# Reading the interface between a minibinder and NblA

The target is the phycobilisome degradation protein NblA from Cyanobacteriota: MNVISQIAKQALATGYLTLEAEERLRLLLQQTEYGLEDFQAFMLLQKEAMKGRVRQESRELWRSHQHITAAV

The starting design is a 79-residue minibinder: SLKERVAAIKENLREIIKLVPALKDLKPELENVPDEDILDIAEKIVSEAHKNIKAGLVDADKVNKYIKKVNVGLLNLYN

Computed backbone of the complex, before any changes:
Amino acid sequence: MNVISQIAKQALATGYLTLEAEERLRLLLQQTEYGLEDFQAFMLLQKEAMKGRVRQESRELWRSHQHITAAV
Amino acid sequence: SLKERVAAIKENLREIIKLVPALKDLKPELENVPDEDILDIAEKIVSEAHKNIKAGLVDADKVNKYIKKVNVGLLNLYN
Repeated sequence: MNVISQIAKQALATGYLTLEAEERLRLLLQQTEYGLEDFQAFMLLQKEAMKGRVRQESRELWRSHQHITAAV
Repeated sequence: SLKERVAAIKENLREIIKLVPALKDLKPELENVPDEDILDIAEKIVSEAHKNIKAGLVDADKVNKYIKKVNVGLLNLYN
């Protein structure tokens, strides 16, 4: 079962990592049942997110809250 | 800050190197890595640590404790 790989590859293909997908990754990565392929897919996702090729819902929501806070 | 998040990841990677003797030669590379290259060195260290766990060469529970912390740090790195 390559659930981490499936989540990571879907986010890579769509260019978007949802809050739900990110939380699933967080839980799965704290387990010890994932393989090297799963970890490599996770690392590719992180590299592409760093380059801006994958947008993150969590980061976009954080930026929205920062704008609201700064306006107060 | 990004610098603080990278420093936390480096600390957990240092603990992995201490627990996995096969990785001791990577310590200078870790100490000299630029912040923007942390993903590359983390991938190398964690991947080799996983291989050593699977091979039964190290204390899996202790090493996995720090791998989990690295993974969380990597997931949060650019938020």

The site is mostly helical. The target's Leu29, Phe39, Phe42, Met43 and Met50 provide a nonpolar surface, accompanied by the charges of Glu22, Arg26 and Lys47 and by a loop running from Thr32 to Gly35. The binder meets it with helix 3, helix 4 and its C-terminal tail.

All structures and binding outcomes here are computed, and none is measured. Each trial alters the template, meaning the best binder design so far.

## Trial 1: Asn64→Leu

With Asn64→Leu in the binder, predicted binding improves. The asparagine, on helix 4, rests against the target's Thr32, whereas the leucine only grazes Glu33 and Tyr34 in the same loop.

Elsewhere, binder His50 picks up target Gly35 and Leu36, and binder Lys68 pairs with target Glu33. Binder Asp40 loses its salt bridge to target Lys47, and binder Tyr78 its backbone hydrogen bond to target Arg59. The leucine's own contacts hardly explain the gain, which may reflect a resettling of the interface. This variant becomes the template.

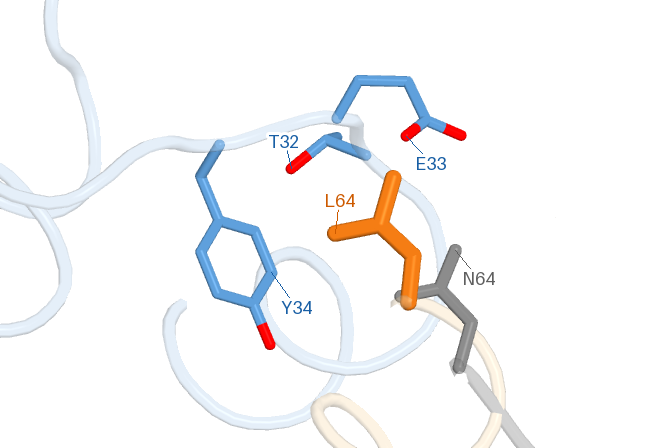
Asn64→Leu, with the old side chain in gray, the new one in orange, and target Thr32, Glu33 and Tyr34 in blue. Only one of the repeated predictions is pictured each time, with dashes for its possible hydrogen bonds; the text counts only contacts that most of the models share.

## Trial 2: His50→Arg + Leu75→Gln

His50→Arg + Leu75→Gln is predicted to bind far more loosely than the template. His50, on helix 3, lies against target Tyr34, Gly35, Leu36 and Phe39. Leu75, on helix 4, nestles among target Glu22, Leu25, Arg26, Leu29 and Phe42.

The variant cannot be placed reliably on the target, so there are no new contacts to read. Both changes bring more polar groups to largely greasy surroundings, and either could be responsible. Neither is kept.

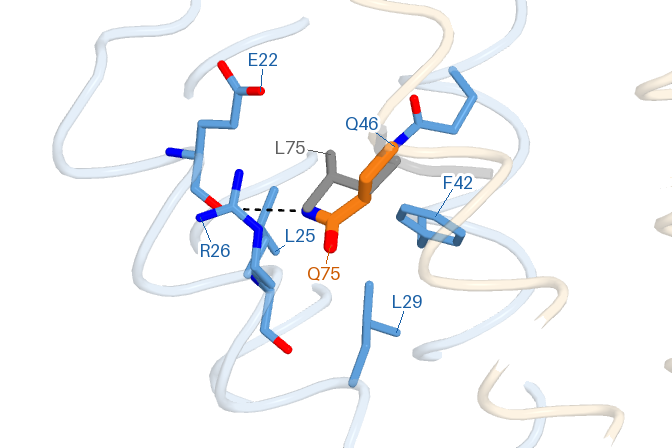
Leu75→Gln, shown with target Glu22, Leu25, Arg26, Leu29, Phe42 and Gln46.

## Trial 3: Glu36→Trp + Asn71→Met

The prediction classes Glu36→Trp + Asn71→Met as strongly affinity-reducing. Glu36, in a binder loop, just brushes target Met50, and the tryptophan finds no lasting partner. On helix 4, Asn71 touches target Leu29, Phe39 and Phe42 and hydrogen-bonds to Tyr34. Methionine keeps these neighbours but loses the bond.

Binder Glu43 gains contact with target Phe39, while binder Lys51 and Lys68 lose their links to target Leu36 and Glu33, respectively. The missing hydrogen bond is a plausible cost, though the tryptophan cannot be excluded. The template stays.

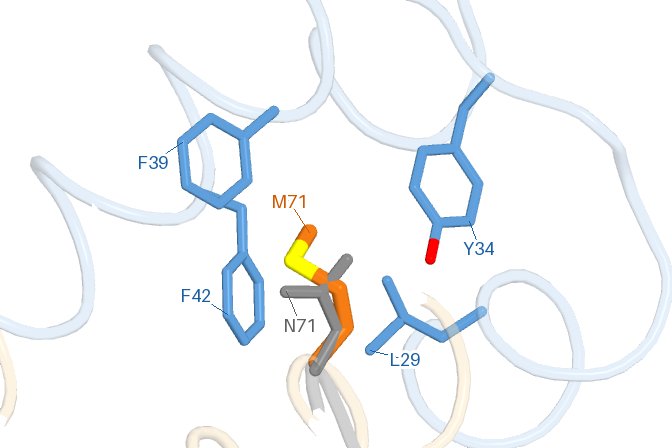
Asn71→Met, shown with target Leu29, Tyr34, Phe39 and Phe42.

## Trial 4: Ser47→Lys + Leu75→Met

In the modelled complex, Ser47→Lys + Leu75→Met binds much less favorably than the template. Ser47, on helix 3, skims target Leu36 and Phe39, and lysine adds only a glancing contact with Gln40. Met75 meets the same target residues as the leucine did.

Binder Asp40 regains its salt bridge to target Lys47, but binder His50 leaves target Gly35 and Leu36, and binder Lys68 loses its pairing with target Glu33. Contacts at the changed positions do not explain so large a drop. Both changes are discarded.

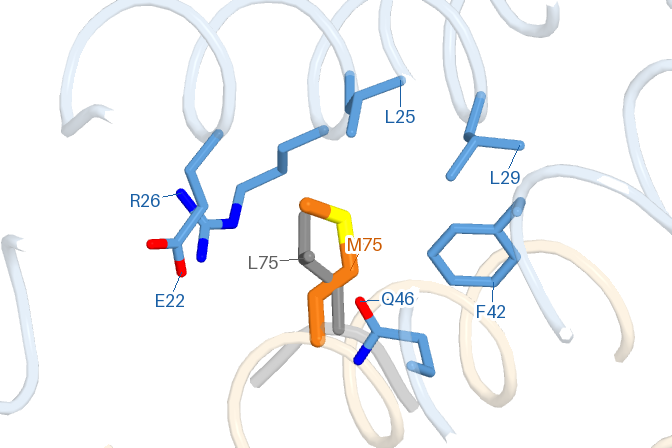
Leu75→Met, shown with target Glu22, Leu25, Arg26, Leu29, Phe42 and Gln46.

## Trial 5: Val72→Asn + Tyr78→Val

Predicted binding worsens with Val72→Asn + Tyr78→Val. On helix 4, Val72 sits against target Leu29 and Gln30, and asparagine trades that packing for a hydrogen bond to Arg26. In the tail, Tyr78 leans on target Met50, while valine also reaches Gln46, Ala49 and Gln56.

Meanwhile, binder His50 loses its packing against target Gly35, Leu36 and Phe39. The new contacts apparently fail to repay what is lost, and the template is retained.

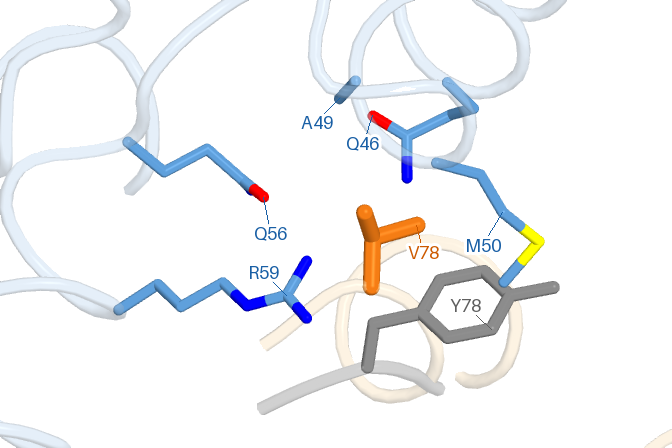
Tyr78→Val, shown with target Gln46, Ala49, Met50, Gln56 and Arg59.

## Trial 6: Leu39→Arg

Leu39→Arg is expected to give a far looser binder than the template. Leu39, on helix 3, fits against target Met43, Gln46 and Met50. Arginine still touches Met50 and hydrogen-bonds to Gln46, but gives up Met43.

Since this change comes alone, the loss belongs to position 39. A hydrogen bond is probably poor compensation for removing nonpolar packing and putting a charge beside two methionines. Leucine stays.

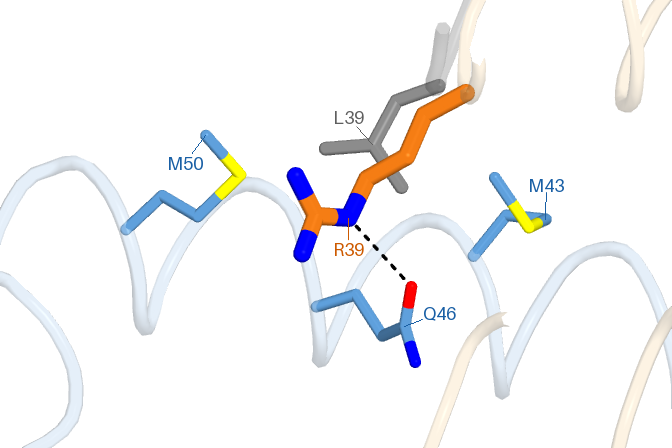
Leu39→Arg, shown with target Met43, Gln46 and Met50.

## Trial 7: Glu43→Gly

Glu43→Gly is computed to reduce affinity sharply. This helix 3 glutamate does two jobs, lying against target Met43 and forming a salt bridge with target Lys47. Glycine manages only faint contact with the target's Phe39 and Met43.

Losing both interactions is the likely cause, and glycine's flexibility may also weaken the helix. The glutamate is kept.

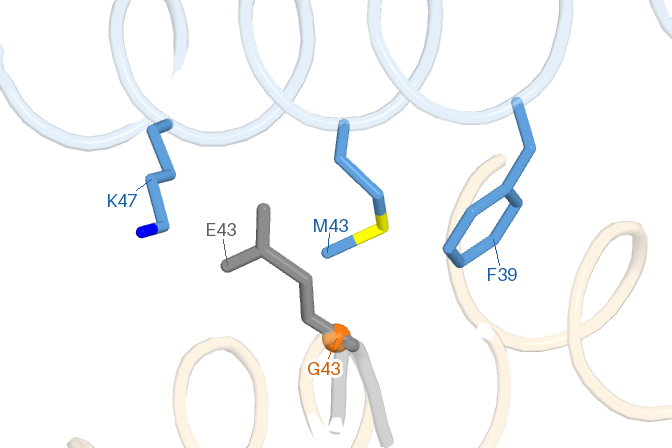
Glu43→Gly, shown with target Phe39, Met43 and Lys47.

## Trial 8: Lys51→Glu + Asn79→Gln

Modelled with the target, Lys51→Glu + Asn79→Gln binds less favorably than the template. Lys51, on helix 3, rests on target Leu36, presumably through its long aliphatic stem, and the shorter glutamate scarcely reaches it. At the C-terminus, Asn79 hydrogen-bonds to target Glu22 and Ser58, whereas glutamine holds only Glu22.

Each change gives something up, so their shares cannot be separated. Neither goes forward.

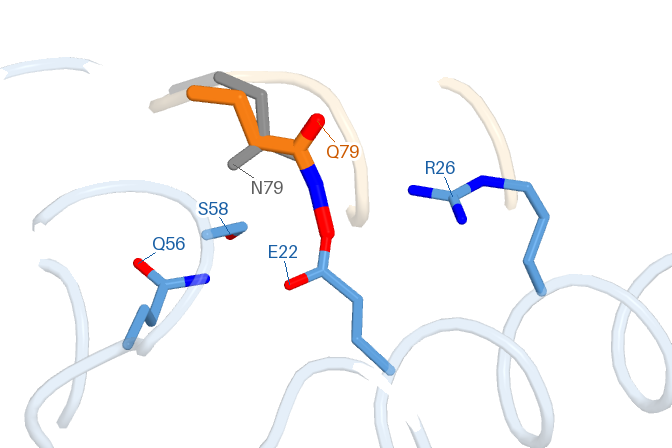
Asn79→Gln, shown with target Glu22, Arg26, Gln56 and Ser58.

## Trial 9: Val46→Trp + Lys68→Ile

For Val46→Trp + Lys68→Ile, the computed verdict is much worse binding. Val46, on helix 3, contacts target Phe39. Lys68, on helix 4, runs along target Leu29, Gln30 and Tyr34 and pairs with Glu33.

No dependable arrangement of the complex emerges for this variant. Tryptophan may be too bulky beside the phenylalanine, and isoleucine cannot make the salt bridge, but both explanations are inferences from the template, which stands.

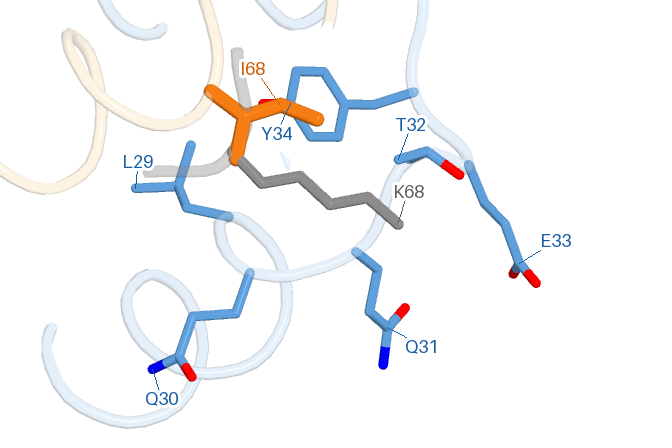
Lys68→Ile, shown with the target stretch from Leu29 to Tyr34.

## Trial 10: Asp40→Asn + Leu75→Asn

Asp40→Asn + Leu75→Asn is predicted to hold the target far more loosely than the template does. Asp40, on helix 3, makes only marginal contact with target Lys47 in the template, while Leu75 fills the pocket around target Leu25, Leu29 and Phe42.

The variant's position is too uncertain to assign contacts. A short polar amide in the leucine's pocket is the likelier culprit, although the lost charge at position 40 could contribute. The pair is dropped.

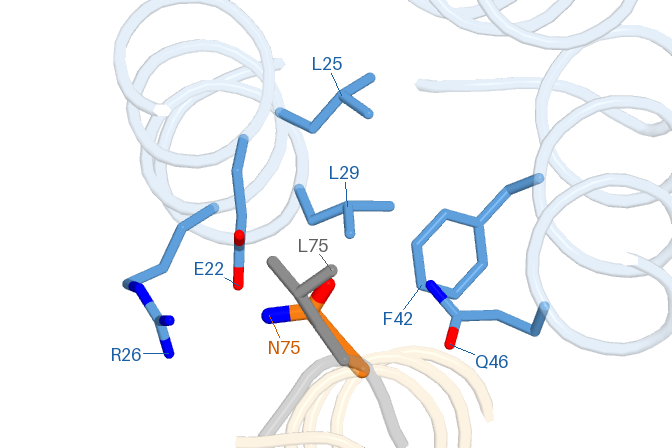
Leu75→Asn, shown with target Glu22, Leu25, Arg26, Leu29, Phe42 and Gln46.

## Trial 11: Glu43→Tyr + Asn79→Asp

Glu43→Tyr + Asn79→Asp is strongly affinity-reducing in the prediction. Tyrosine keeps contact with target Met43 and hydrogen-bonds to Gln40, but forfeits the salt bridge to Lys47. Asp79 replaces the hydrogen bonds to target Glu22 and Ser58 with a negative charge close to that same glutamate.

Binder Asp40 now pairs with target Lys47 and binder Tyr78 touches target Arg59, while binder Lys68 loses its bridge to target Glu33. Poorer charge matching at either changed position could explain the result. The template is unchanged.

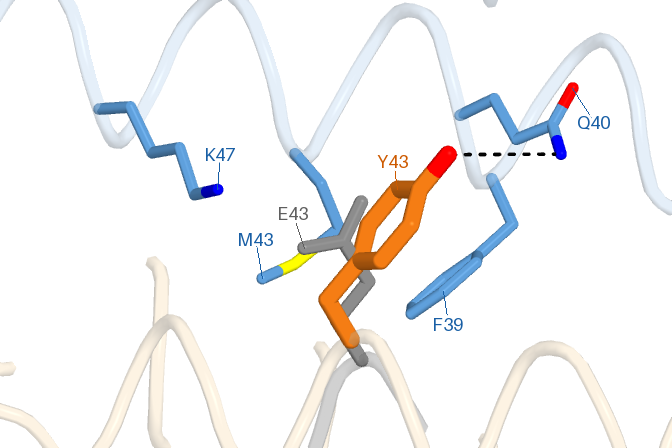
Glu43→Tyr, shown with target Phe39, Gln40, Met43 and Lys47.

## Trial 12: Val46→Met

In the computed complex, Val46→Met binds less favorably than the template. Both side chains contact target Phe39. With methionine, however, binder His50 comes away from target Gly35 and Leu36, and the bridge from binder Lys68 to target Glu33 breaks.

The longer side chain may prop this part of the interface open, which would make size matter here as well as hydrophobicity. Valine stays.

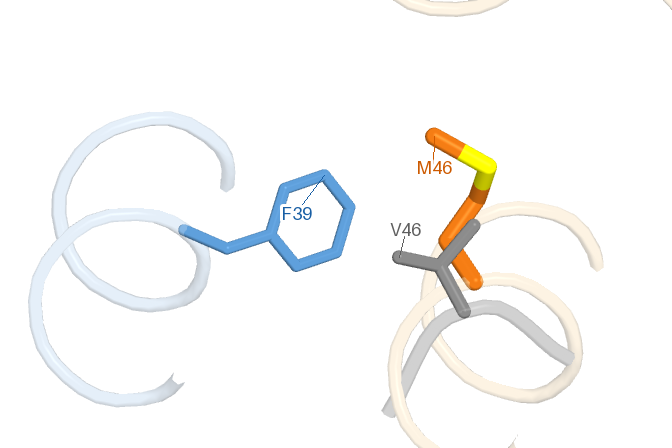
Val46→Met, shown with target Phe39.

## Trial 13: His50→Leu + Asn71→Ser

With His50→Leu + Asn71→Ser, predicted binding improves. Leu50 gives up the histidine's contact with target Tyr34 but covers Gly35, Leu36 and Phe39 with a wholly nonpolar side chain. Ser71 no longer reaches target Phe39 and Phe42, yet keeps the Leu29 contact and the Tyr34 hydrogen bond, the bond that methionine lost in trial 3.

Binder Ile67 also settles against target Tyr34, and binder Tyr78 recovers its backbone hydrogen bond to target Arg59. A greasier position 50 and a smaller position 71 may let the helices seat better, though neither can take the credit alone. Both enter the template.

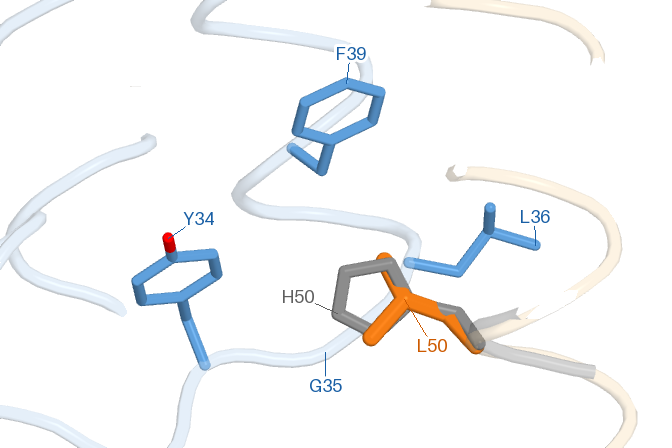
His50→Leu, shown with target Tyr34, Gly35, Leu36 and Phe39.

## Trial 14: Leu50→Ser

Leu50→Ser is expected to bind far more loosely than the new template. Where leucine covers target Gly35, Leu36 and Phe39, serine only brushes Leu36. Binder Lys51 also loses its packing against target Leu36, as does binder Ile67 against target Tyr34.

This single change suggests that position 50 needs enough bulk to cover the nonpolar patch and support nearby contacts. Leucine is retained.

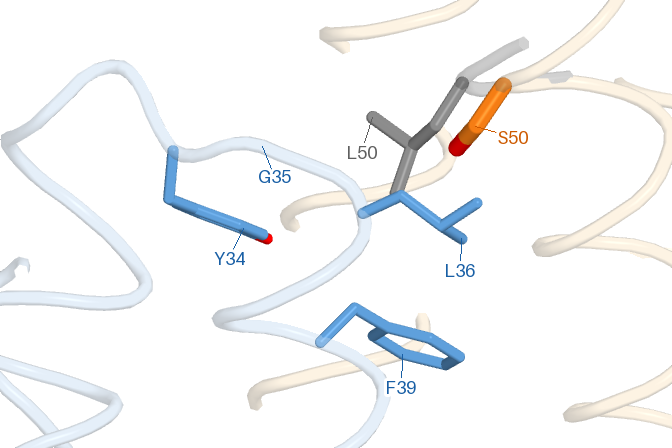
Leu50→Ser, shown with target Tyr34, Gly35, Leu36 and Phe39.

## Trial 15: Pro34→Lys

The prediction classes Pro34→Lys as roughly affinity-neutral. The position lies in a binder loop, where neither residue makes persistent contact with the target, which probably explains the indifference.

The backbone hydrogen bond from binder Tyr78 to target Arg59 disappears at little apparent cost. The template keeps its proline.

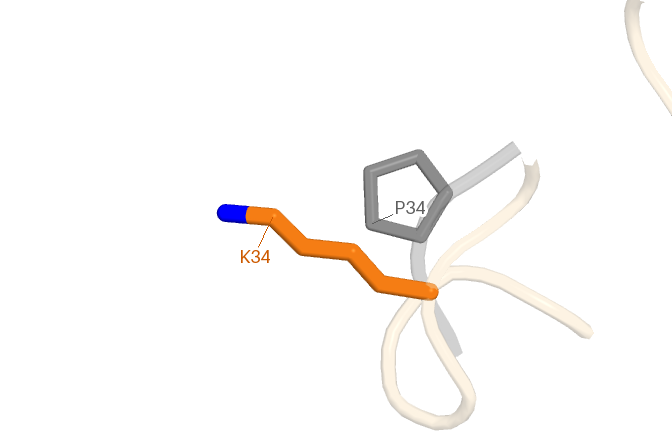
Pro34→Lys, with no target residue near enough to be drawn.

## Trial 16: Leu39→Asp + Leu75→Asp

In the modelled complex, Leu39→Asp + Leu75→Asp binds much less favorably than the template. Leu39 lies against target Met43, Gln46, Lys47 and Met50, but aspartate merely grazes Met43 and Lys47. Asp75 forms a salt bridge with target Arg26 and still touches Leu29 and Phe42, while losing Glu22 and Leu25.

Binder Val72 also leaves target Leu29, and binder Asn76 loses its hydrogen bond to target Arg26. Stripping water from carboxylates at nonpolar sites probably costs more than the salt bridge returns. Both leucines stay.

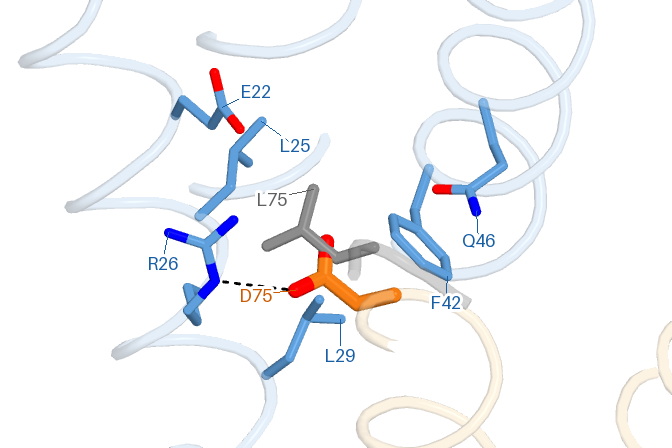
Leu75→Asp, shown with target Glu22, Leu25, Arg26, Leu29, Phe42 and Gln46.

## Trial 17: Leu64→Asn + Asn76→Asp

For Leu64→Asn + Asn76→Asp, the computed verdict is improved binding. Position 64 returns to its starting residue and touches target Glu33 both before and after. Further along helix 4, Asp76 turns the asparagine's hydrogen bond with target Arg26 into a salt bridge, although it also sits near the like charge of target Glu22.

Binder Leu50 loses target Gly35, and binder Lys68 loses target Tyr34. The salt bridge, made with Leu75 still in place, is an appealing explanation for the gain, but the reversion may contribute. Both changes are kept.

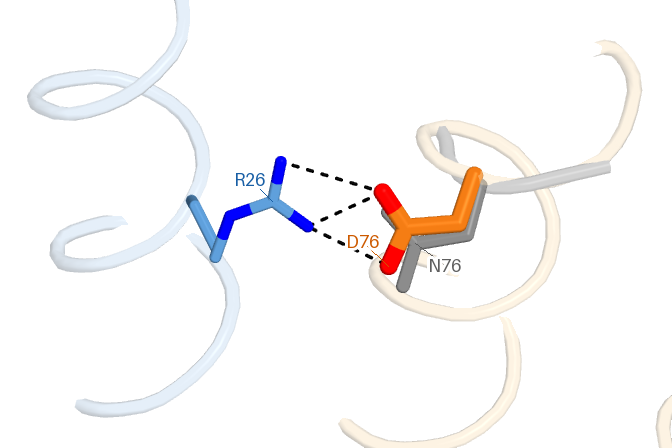
Asn76→Asp, shown with target Arg26.

## The resulting design

The best design overall comes from trial 17: SLKERVAAIKENLREIIKLVPALKDLKPELENVPDEDILDIAEKIVSEALKNIKAGLVDADKVNKYIKKVSVGLLDLYN

It differs from the start by His50→Leu + Asn71→Ser + Asn76→Asp. It is predicted to bind far better than the starting design, and its interface is modelled with confidence.

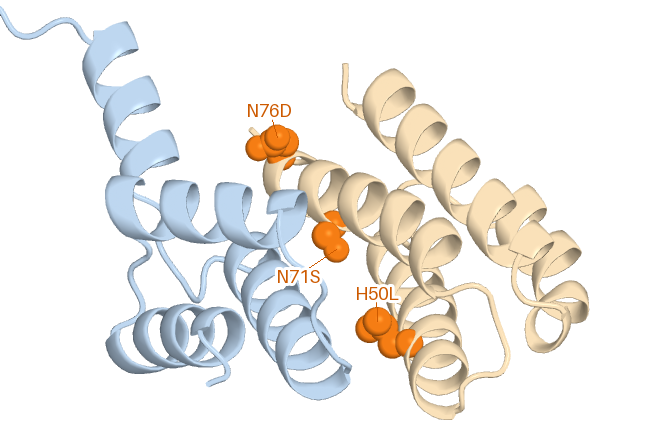
The whole final complex, with the target in pale blue, the binder in pale orange, and side chains that differ from the start as orange spheres.

## What this target wants from a binder

The predictions favor well-fitted nonpolar side chains along two helices. On binder helix 3, Leu39 covers target Met43 and Met50, while a compact Val46 and a larger Leu50 meet target Phe39. On helix 4, Leu74 lies against target Phe42 and Met43, and Leu75 against target Leu29 and Phe42. Every variant replacing Leu75 fares much worse, even with methionine, though each carries a second change.

Around this core, they favor polar groups with specific partners: Glu43 and Asp40 for target Lys47, Lys68 for target Glu33, Asp76 for target Arg26, and a small hydrogen-bonding residue such as Ser71 for target Tyr34.

Single changes argue against arginine at binder position 39, glycine at 43, a longer side chain at 46 and a small polar one at 50. Paired changes add caution about polar residues at 75 and an acid at 79. Above all, the predictions favor keeping the nonpolar packing intact over trading it for a new hydrogen bond or salt bridge.